User: A histidine sits among the hydrophobic side chains of a helix in my target, the NTF2-related export protein from Mesangiospermae. I have a 76-residue minibinder for that site.

Target: MAETNKGRSEEEVARAFVNHYYHLFDNDRFSLFTLYSSTSLLTFEGQKIYGVEDIFNKLKQLPFDQCRHLISTVDSQPSSMAGGCGGILVFVSGSIQLHGEDHPLRFSQTFHLVPLPQGSFFVQNEMFRLNYG

Starting binder: MKLSEKEERVLYVMKFYAILTIIMKPDLSNEEVQAIYAEDIRELLKKQDPEATEEDIQRVREAFKEFVEEFKKERQ

This is the structural model for those sequences.
């Protein structure tokens, strides 16, 4: 009962997060900085980028202007945190359609969402990988 | 009331955060959720539109209030 309820809430959060993240990425990439903190870590194609300022600068520089993410799978599971508060691991796979390109890029992406005191979440860890054919 | 594009973007971000808060802390009242994000609305709107007026900020806050009320109601 408790495990089932916890899984539903965390799954609901993960799905809301994924919907929001890619909407922002595709339509308002400037607002992405609101999702990170000074302790966040992004690994982008193997490159490690620390902290909201550097992550935001990386994301702004990506050649994904006028892109559309098409999500194929979303998996989530609770993670253990110090103090027993629930973080959420999220795994996403799908494709990115770039304007003017006929073939979408395949990708995988992970997020570790960490709770905020007010009950929302920020991205503590993220990894992004293009999947080559 | 009709919001500008910048106001709509700020509202979208605040709605997202509120959704997560409501899911994780369902016992918070509508007023408590609104209070949590009231200053974030001002700060984010001013960042996107430095000339935003208090009237603009309150317009976004009212739209946010309506969203919180509707979303919590639907979850009941």
């Amino acid at each position: 009962m408790a495990e089932t309820n916890k899984g539903r809430s965390e799954e609901e959060v993960a799905r809301a997060f994924v919907n929001h993240y890619y909407h922002l990425f595709d339509n308002d990439r400037f607002s992405l900085f609101t999702l990170y903190s000074s302790t966040s870590l992004l690994t982008f194609e193997g490159q490690k980028i620390y902290g909201v300022e550097d992550i935001f600068n990386k994301l702004k520089q990506l050649p994904f202007d006028q892109c559309r993410h098409l999500i194929s799978t979303v998996d989530s599971q609770p993670s253990s945190m110090a103090g027993g508060c629930g973080g959420i691991l999220v795994f996403v796979s799908g494709s990115i359609q770039l304007h003017g390109e006929d073939h979408p890029l395949r990708f995988s992406q992970t997020f570790h969402l960490v709770p905020l005191p007010q009950g929302s979440f920020f991205v503590q860890n993220e990894m992004f990988r293009l999947n080559y054919g | 009331m009709k919001l500008s594009e910048k106001e709509e973007r700020v509202l979208y971000v605040m709605k997202f955060y509120a959704i997560l808060t409501i899911i994780m802390k369902p016992d918070l009242s509508n007023e408590e959720v609104q209070a949590i994000y009231a200053e974030d609305i001002r700060e984010l709107l001013k960042k996107q539109d430095p000339e935003a007026t208090e009237e603009d900020i309150q317009r976004v806050r009212e739209a946010f209030k309506e969203f919180v009320e509707e979303f919590k109601k639907e979850r009941q």

Reply: The binder lays its first helix across that histidine, target H20, with its other two helices touching the edges of the site. All structures and binding effects here are computed, not measured, and may be mistaken. Each step mutates the binder and is compared with the parent sequence, the best design so far.

User: F16, in helix 1, rests against target F17, H20 and L35. Tell me if F16→N compromises binding.

Reply: Yes, predicted binding is weaker. No reliable pose emerges, perhaps because a small polar amide cannot cover this hydrophobic patch.

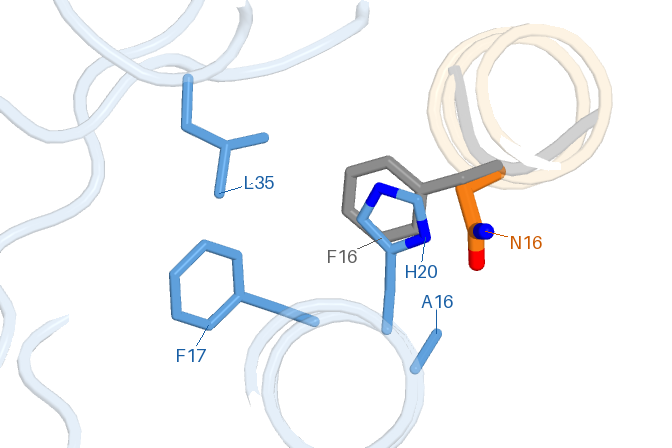
F16→N is overlaid on the parent's pose, with the old side chain gray, the new one orange, and target F17, H20 and L35 blue. Throughout, dashed lines are the polar contacts of just the one model drawn; the text follows the consensus of the predictions, so the two can differ.

User: L20 in helix 1 touches target V13, S120 and F121, and L44 in helix 2 touches target F33 and T34. Does L20→N/L44→K send binding up, down or flat?

Reply: Down, by prediction, with no dependable placement. Losing hydrophobic contact is the likely cause, though either mutation could be responsible.

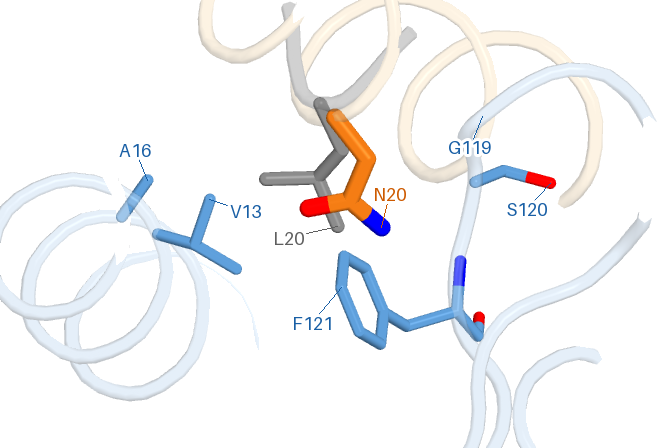
L20→N is shown with target V13, S120 and F121.

User: Loop residue K25 hydrogen-bonds to the target's P117 backbone and touches its Q118 and G119. I36, in helix 2, also meets target Q118. K25→I/I36→V: keep or toss?

Reply: Toss; modelled binding worsens and the pose is uncertain. Isoleucine's side chain cannot hydrogen-bond and valine has less reach, so both may loosen the hold on this target loop.

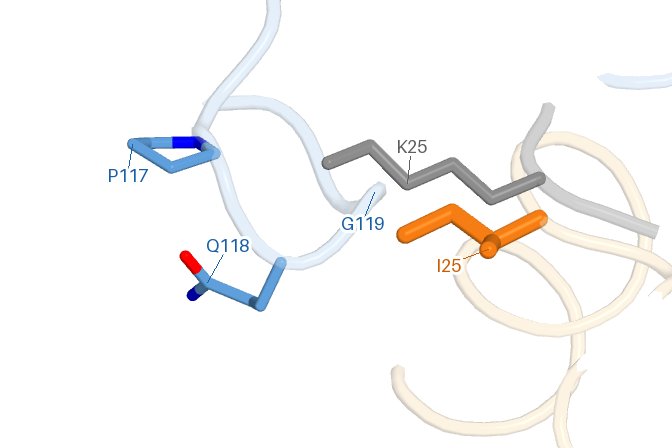
K25→I is shown with target P117, Q118 and G119.

User: M24 ends helix 1, against target V13, G119 and F121. What's the verdict on M24→F?

Reply: Favourable: predicted binding improves greatly, making this the parent sequence. F24 meets target P115 and F121. Binder Y12 gains a hydrogen bond to target H20, and binder F16 reaches target Y21 and L24, although binder L20 and T21 lose their respective links to target S120 and Q118. The rigid ring may seat the whole helix better.

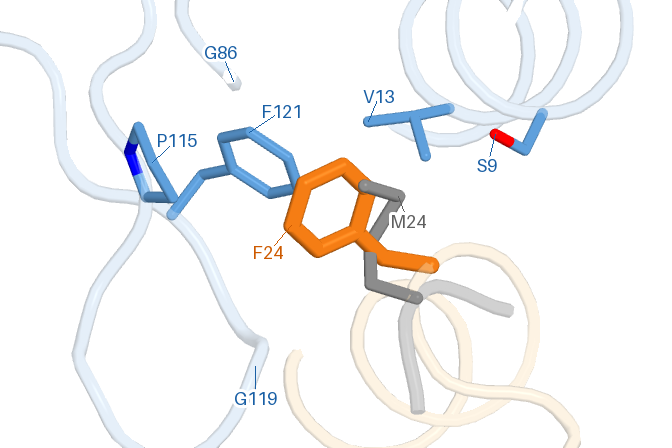
M24→F is shown with target V13, P115 and F121.

User: I23 in helix 1 contacts target S9, E12 and V13, and Y37 in helix 2 contacts target Q118. Is I23→V/Y37→A a downgrade?

Reply: Yes, a large predicted downgrade, without a trustworthy pose. Both side chains shrink, probably giving up useful packing.

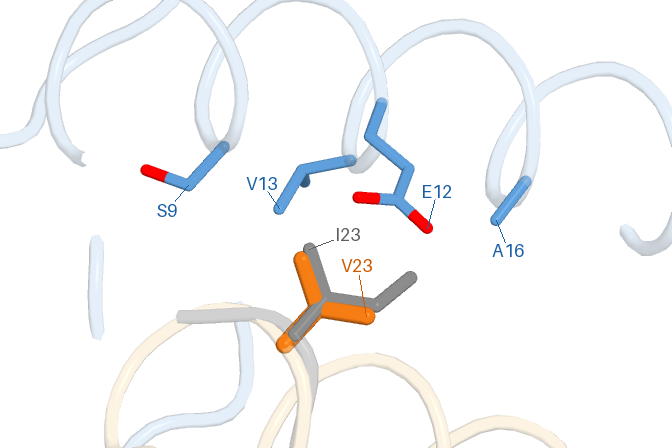
I23→V is overlaid on the parent's pose beside target S9, E12 and V13.

User: F24 lies against target P115 and F121. Label F24→L beneficial, detrimental or neutral.

Reply: Strongly detrimental in the prediction, with no settled placement. Leucine is also hydrophobic, which suggests that the ring's size or shape matters.

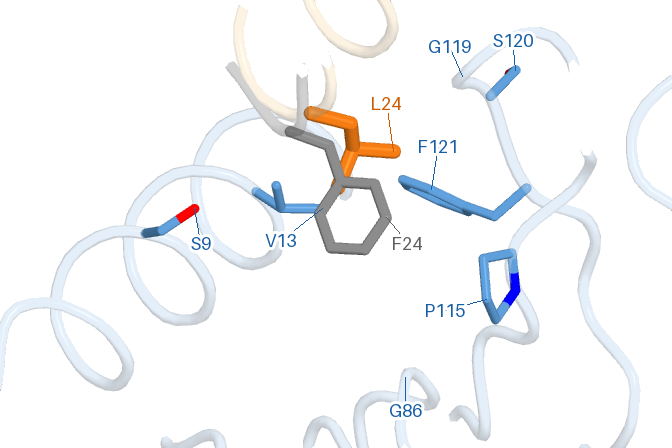
F24→L is shown with target V13, P115 and F121.

User: F16 now touches target F17, H20, Y21, L24 and L35, while K47 in helix 2 touches target F33. Tell me if F16→N/K47→M compromises binding.

Reply: Yes, computed binding falls sharply, and the pose is unresolved. F16→N hurt on its own earlier, making it the likelier cause.

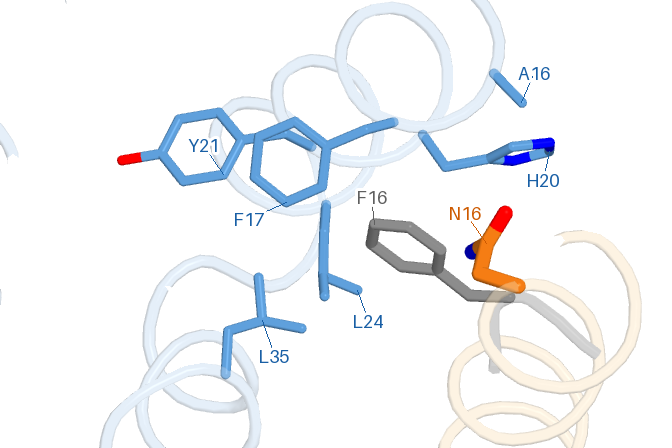
F16→N is overlaid on the parent's pose beside target F17, H20, Y21, L24 and L35.

User: I36 touches target Q118, while E62 in helix 3 has no lasting target contact. Up, down or flat for I36→L/E62→Q?

Reply: Up, in the model, and both mutations join the parent sequence. L36 still meets target Q118. Binder Y17 gains contact with target L116 and a backbone hydrogen bond to target S120, which binder L20 touches again, while binder T21 leaves target G119. A subtle reseating may explain the gain, but neither mutation can be credited alone.

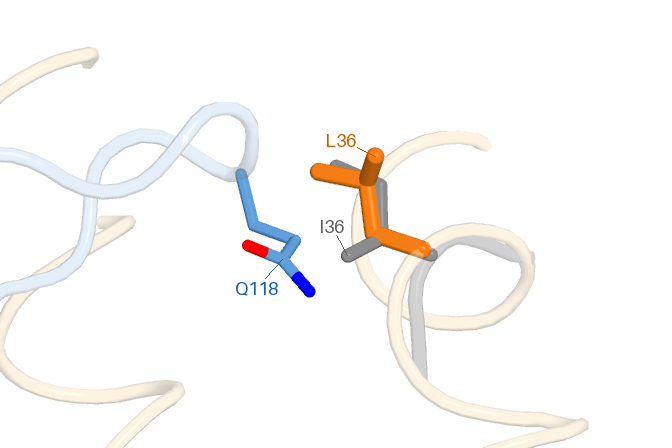
I36→L is shown with target Q118.

User: K25 leans on target G119, and K47 on target F33. K25→M/K47→L: keep or toss?

Reply: Toss; binding is predicted to be much weaker, with no clear pose. The lysines' charges may matter, but these contacts don't establish why.

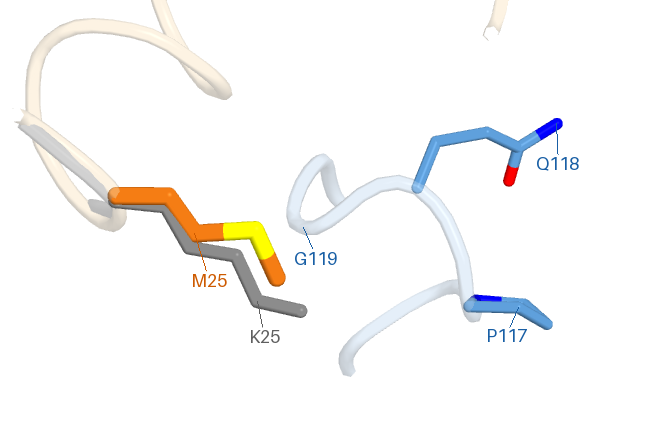
K25→M is overlaid on the parent's pose beside target P117, Q118 and G119.

User: Y17, in helix 1, hydrogen-bonds to the target's T34 backbone and S120, and touches its L35 and L116. Q48, in helix 2, makes no steady contact. What's the verdict on Y17→H/Q48→F?

Reply: Very favourable for predicted binding, so both enter the parent sequence. H17 touches and hydrogen-bonds to target S120, while F48 meets target F33. A compact polar partner for the serine, new aromatic packing, or both could account for it.

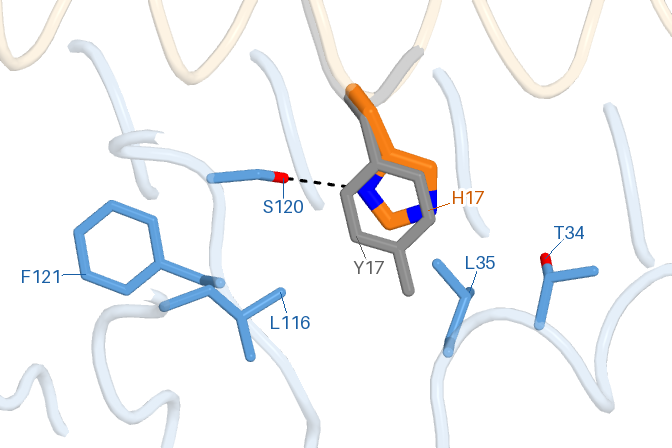
Y17→H is shown with target T34, L35, L116 and S120.

User: R75, in helix 3, forms a salt bridge with target E12. Should R75→K count as a downgrade?

Reply: No, it is essentially a lateral move in predicted binding, and the parent keeps R75. Lysine preserves the bridge, so either positive side chain seems adequate.

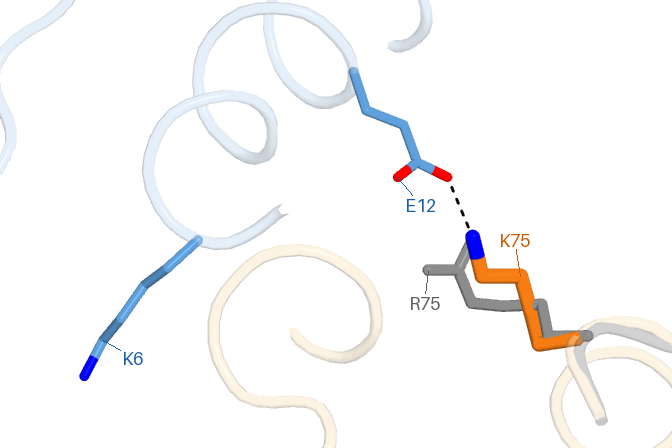
R75→K is shown with target K6 and E12.

User: H17 hydrogen-bonds to target S120, and loop residue P26 touches target N5. Is H17→L/P26→F beneficial, detrimental or neutral?

Reply: Highly detrimental, as computed, leaving no reliable pose. Leucine cannot make histidine's hydrogen bond, and replacing proline may loosen the loop.

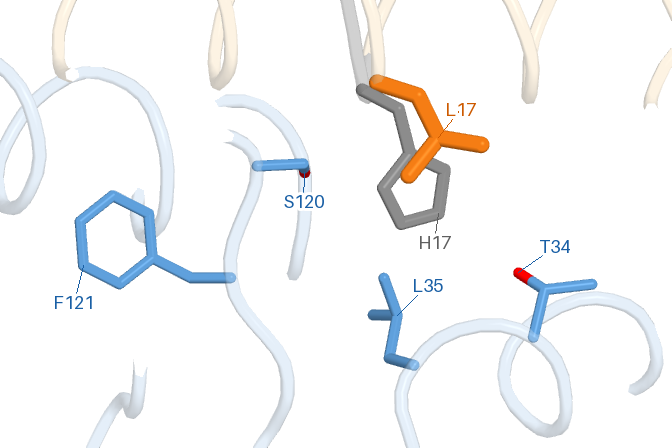
H17→L is overlaid on the parent's pose beside target T34, L35 and S120.

User: The binder's V13, in helix 1, rests on target T34. Tell me if V13→S compromises binding.

Reply: Yes, binding is expected to weaken. Serine only grazes target H20, S31 and T34. Despite new contacts farther along the binder, its Y12 loses the bond to target H20 and its F16 loses target Y21 and L24. Valine's bulk probably steadies this stretch.

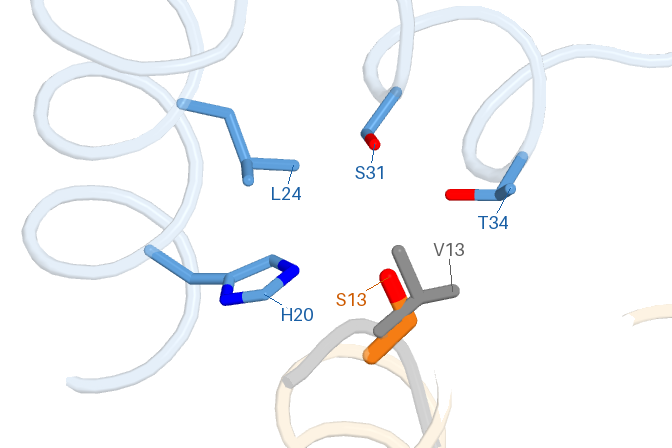
V13→S is shown with target H20, S31 and T34.

User: F16 occupies its patch around target F17, and L20 touches target A16, F17, S120 and F121. Up, down or flat for F16→Y/L20→T?

Reply: Flat, by prediction, so the parent sequence stands. Y16 hydrogen-bonds to the target's F121 backbone and T20 to target S120. These gains may offset reduced packing and the hydrogen bonds lost by binder Y12 and T21.

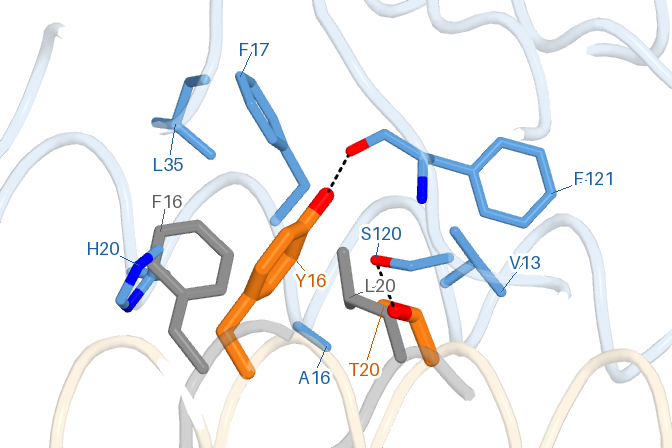
F16→Y/L20→T is shown with target F17, H20, S120 and F121.

User: F24 now contacts target V13, P115, G119 and F121. F24→L in this parent: keep or toss?

Reply: Toss; modelled binding worsens. Leucine misses target P115 while keeping the other three, and the contacts that binder Y12 and F16 gained with M24→F disappear. This again suggests that the ring helps position the helix.

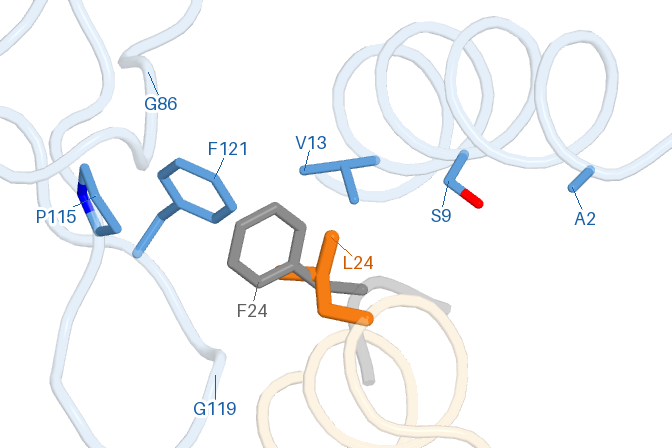
F24→L is shown with target V13, P115, G119 and F121.

User: In helix 1, T21 hydrogen-bonds to the target backbone at Q118 and S120, and I23 touches target E12 and V13. What's the verdict on T21→Q/I23→Q?

Reply: Unfavourable, with far weaker predicted binding and no convincing pose. Glutamine may be too long for threonine's bonds and too polar to replace isoleucine.

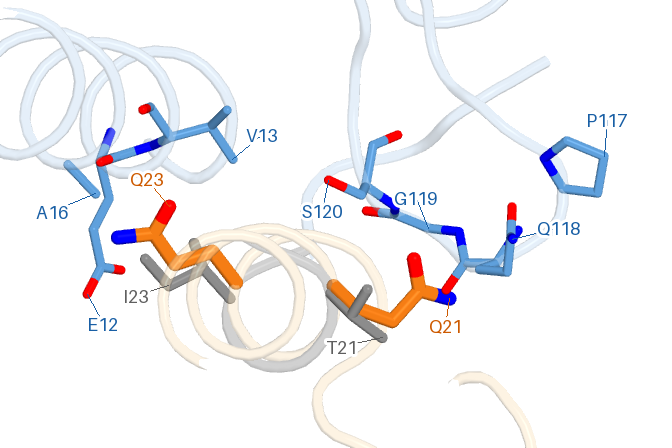
T21→Q/I23→Q is overlaid on the parent's pose beside target E12, V13, Q118 and S120.

User: Y12, in helix 1, hydrogen-bonds to target H20 and touches target H23 and L24, while H17 bonds to target S120. Is Y12→L/H17→N a downgrade?

Reply: Yes, a steep one in the prediction. N17 retains the bond to target S120, but L12 loses target H20 entirely. That points toward the missing tyrosine, though the pair doesn't isolate it.

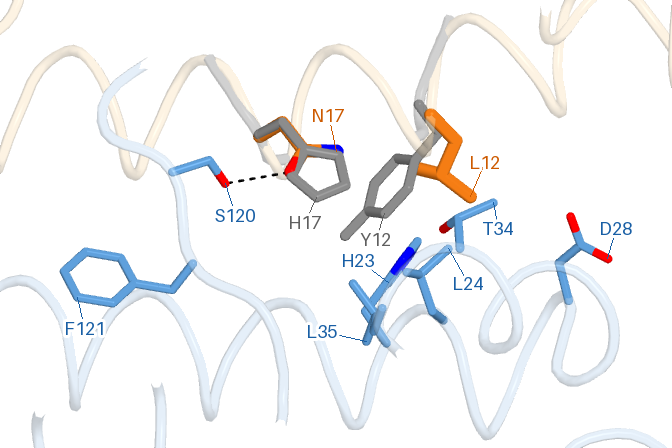
Y12→L/H17→N is shown with target H23, L24 and S120.

User: I19, in helix 1, lies against target H20, and I23 against target E12 and V13. Choose a label for I19→Q/I23→N: beneficial, detrimental or neutral.

Reply: Detrimental, by a wide computed margin. Both retain their neighbours, and Q19 even hydrogen-bonds to target H20 and N23 to the target's E12 backbone. Those bonds may not repay the cost of pulling two amides out of water.

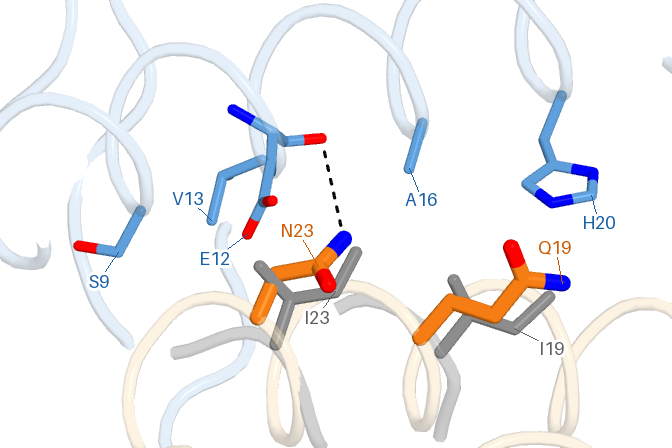
I19→Q/I23→N is shown with target E12, V13 and H20.

User: Y12 meets target H20, H23 and L24, and F48 meets target F33. Tell me if Y12→R/F48→K compromises binding.

Reply: Yes, predicted binding drops. R12 forms a salt bridge with target D28 but leaves target H20 and H23, while K48 loses target F33 and merely brushes target S31. The bridge apparently cannot make up for the lost aromatic packing.

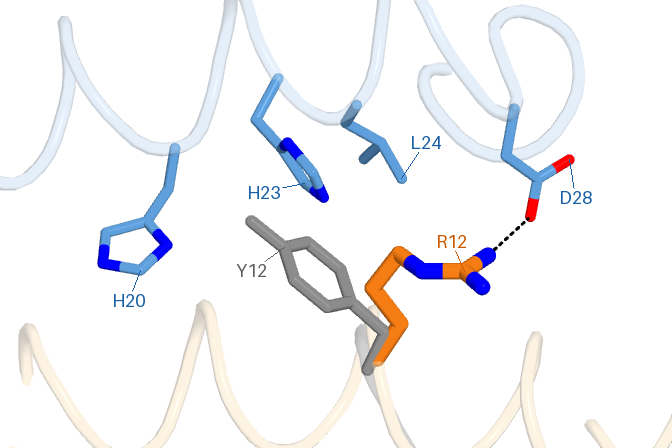
Y12→R is shown with target H20, H23, L24 and D28.

User: Which design comes out best, and what does this target want?

Reply: The best carries Y17→H/M24→F/I36→L/Q48→F/E62→Q. It has a confidently modelled interface and is predicted to bind far better than the start.

Final binder: MKLSEKEERVLYVMKFHAILTIIFKPDLSNEEVQALYAEDIRELLKKFDPEATEEDIQRVRQAFKEFVEEFKKERQ

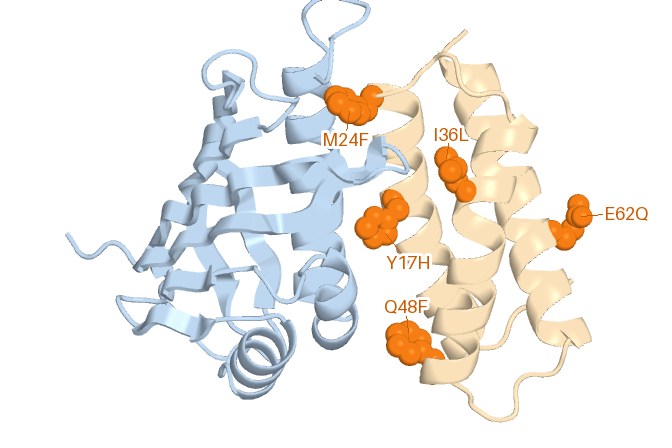
The final complex shows the target in pale blue and the binder in pale orange, with side chains that differ from the start as orange spheres.

The predictions favour a largely hydrophobic face on binder helix 1. The clearest preferences are phenylalanine at 24 against target P115 and F121, an aromatic ring at 16 beside target F17 and H20, and valine over serine at 13. Paired mutations also support tyrosine at 12 and isoleucines at 19 and 23.

Around that face, they favour binder H17, T21 and K25 as hydrogen-bond partners for the target's P117 to S120 stretch, with binder L36 against target Q118 and binder F48 against target F33, though none of these is tested alone. Binder position 75 pairs with target E12 as either arginine or lysine.

They disfavour shrinking the hydrophobic side chains or making them polar, since a new hydrogen bond or salt bridge at best seems to break even with the packing it replaces.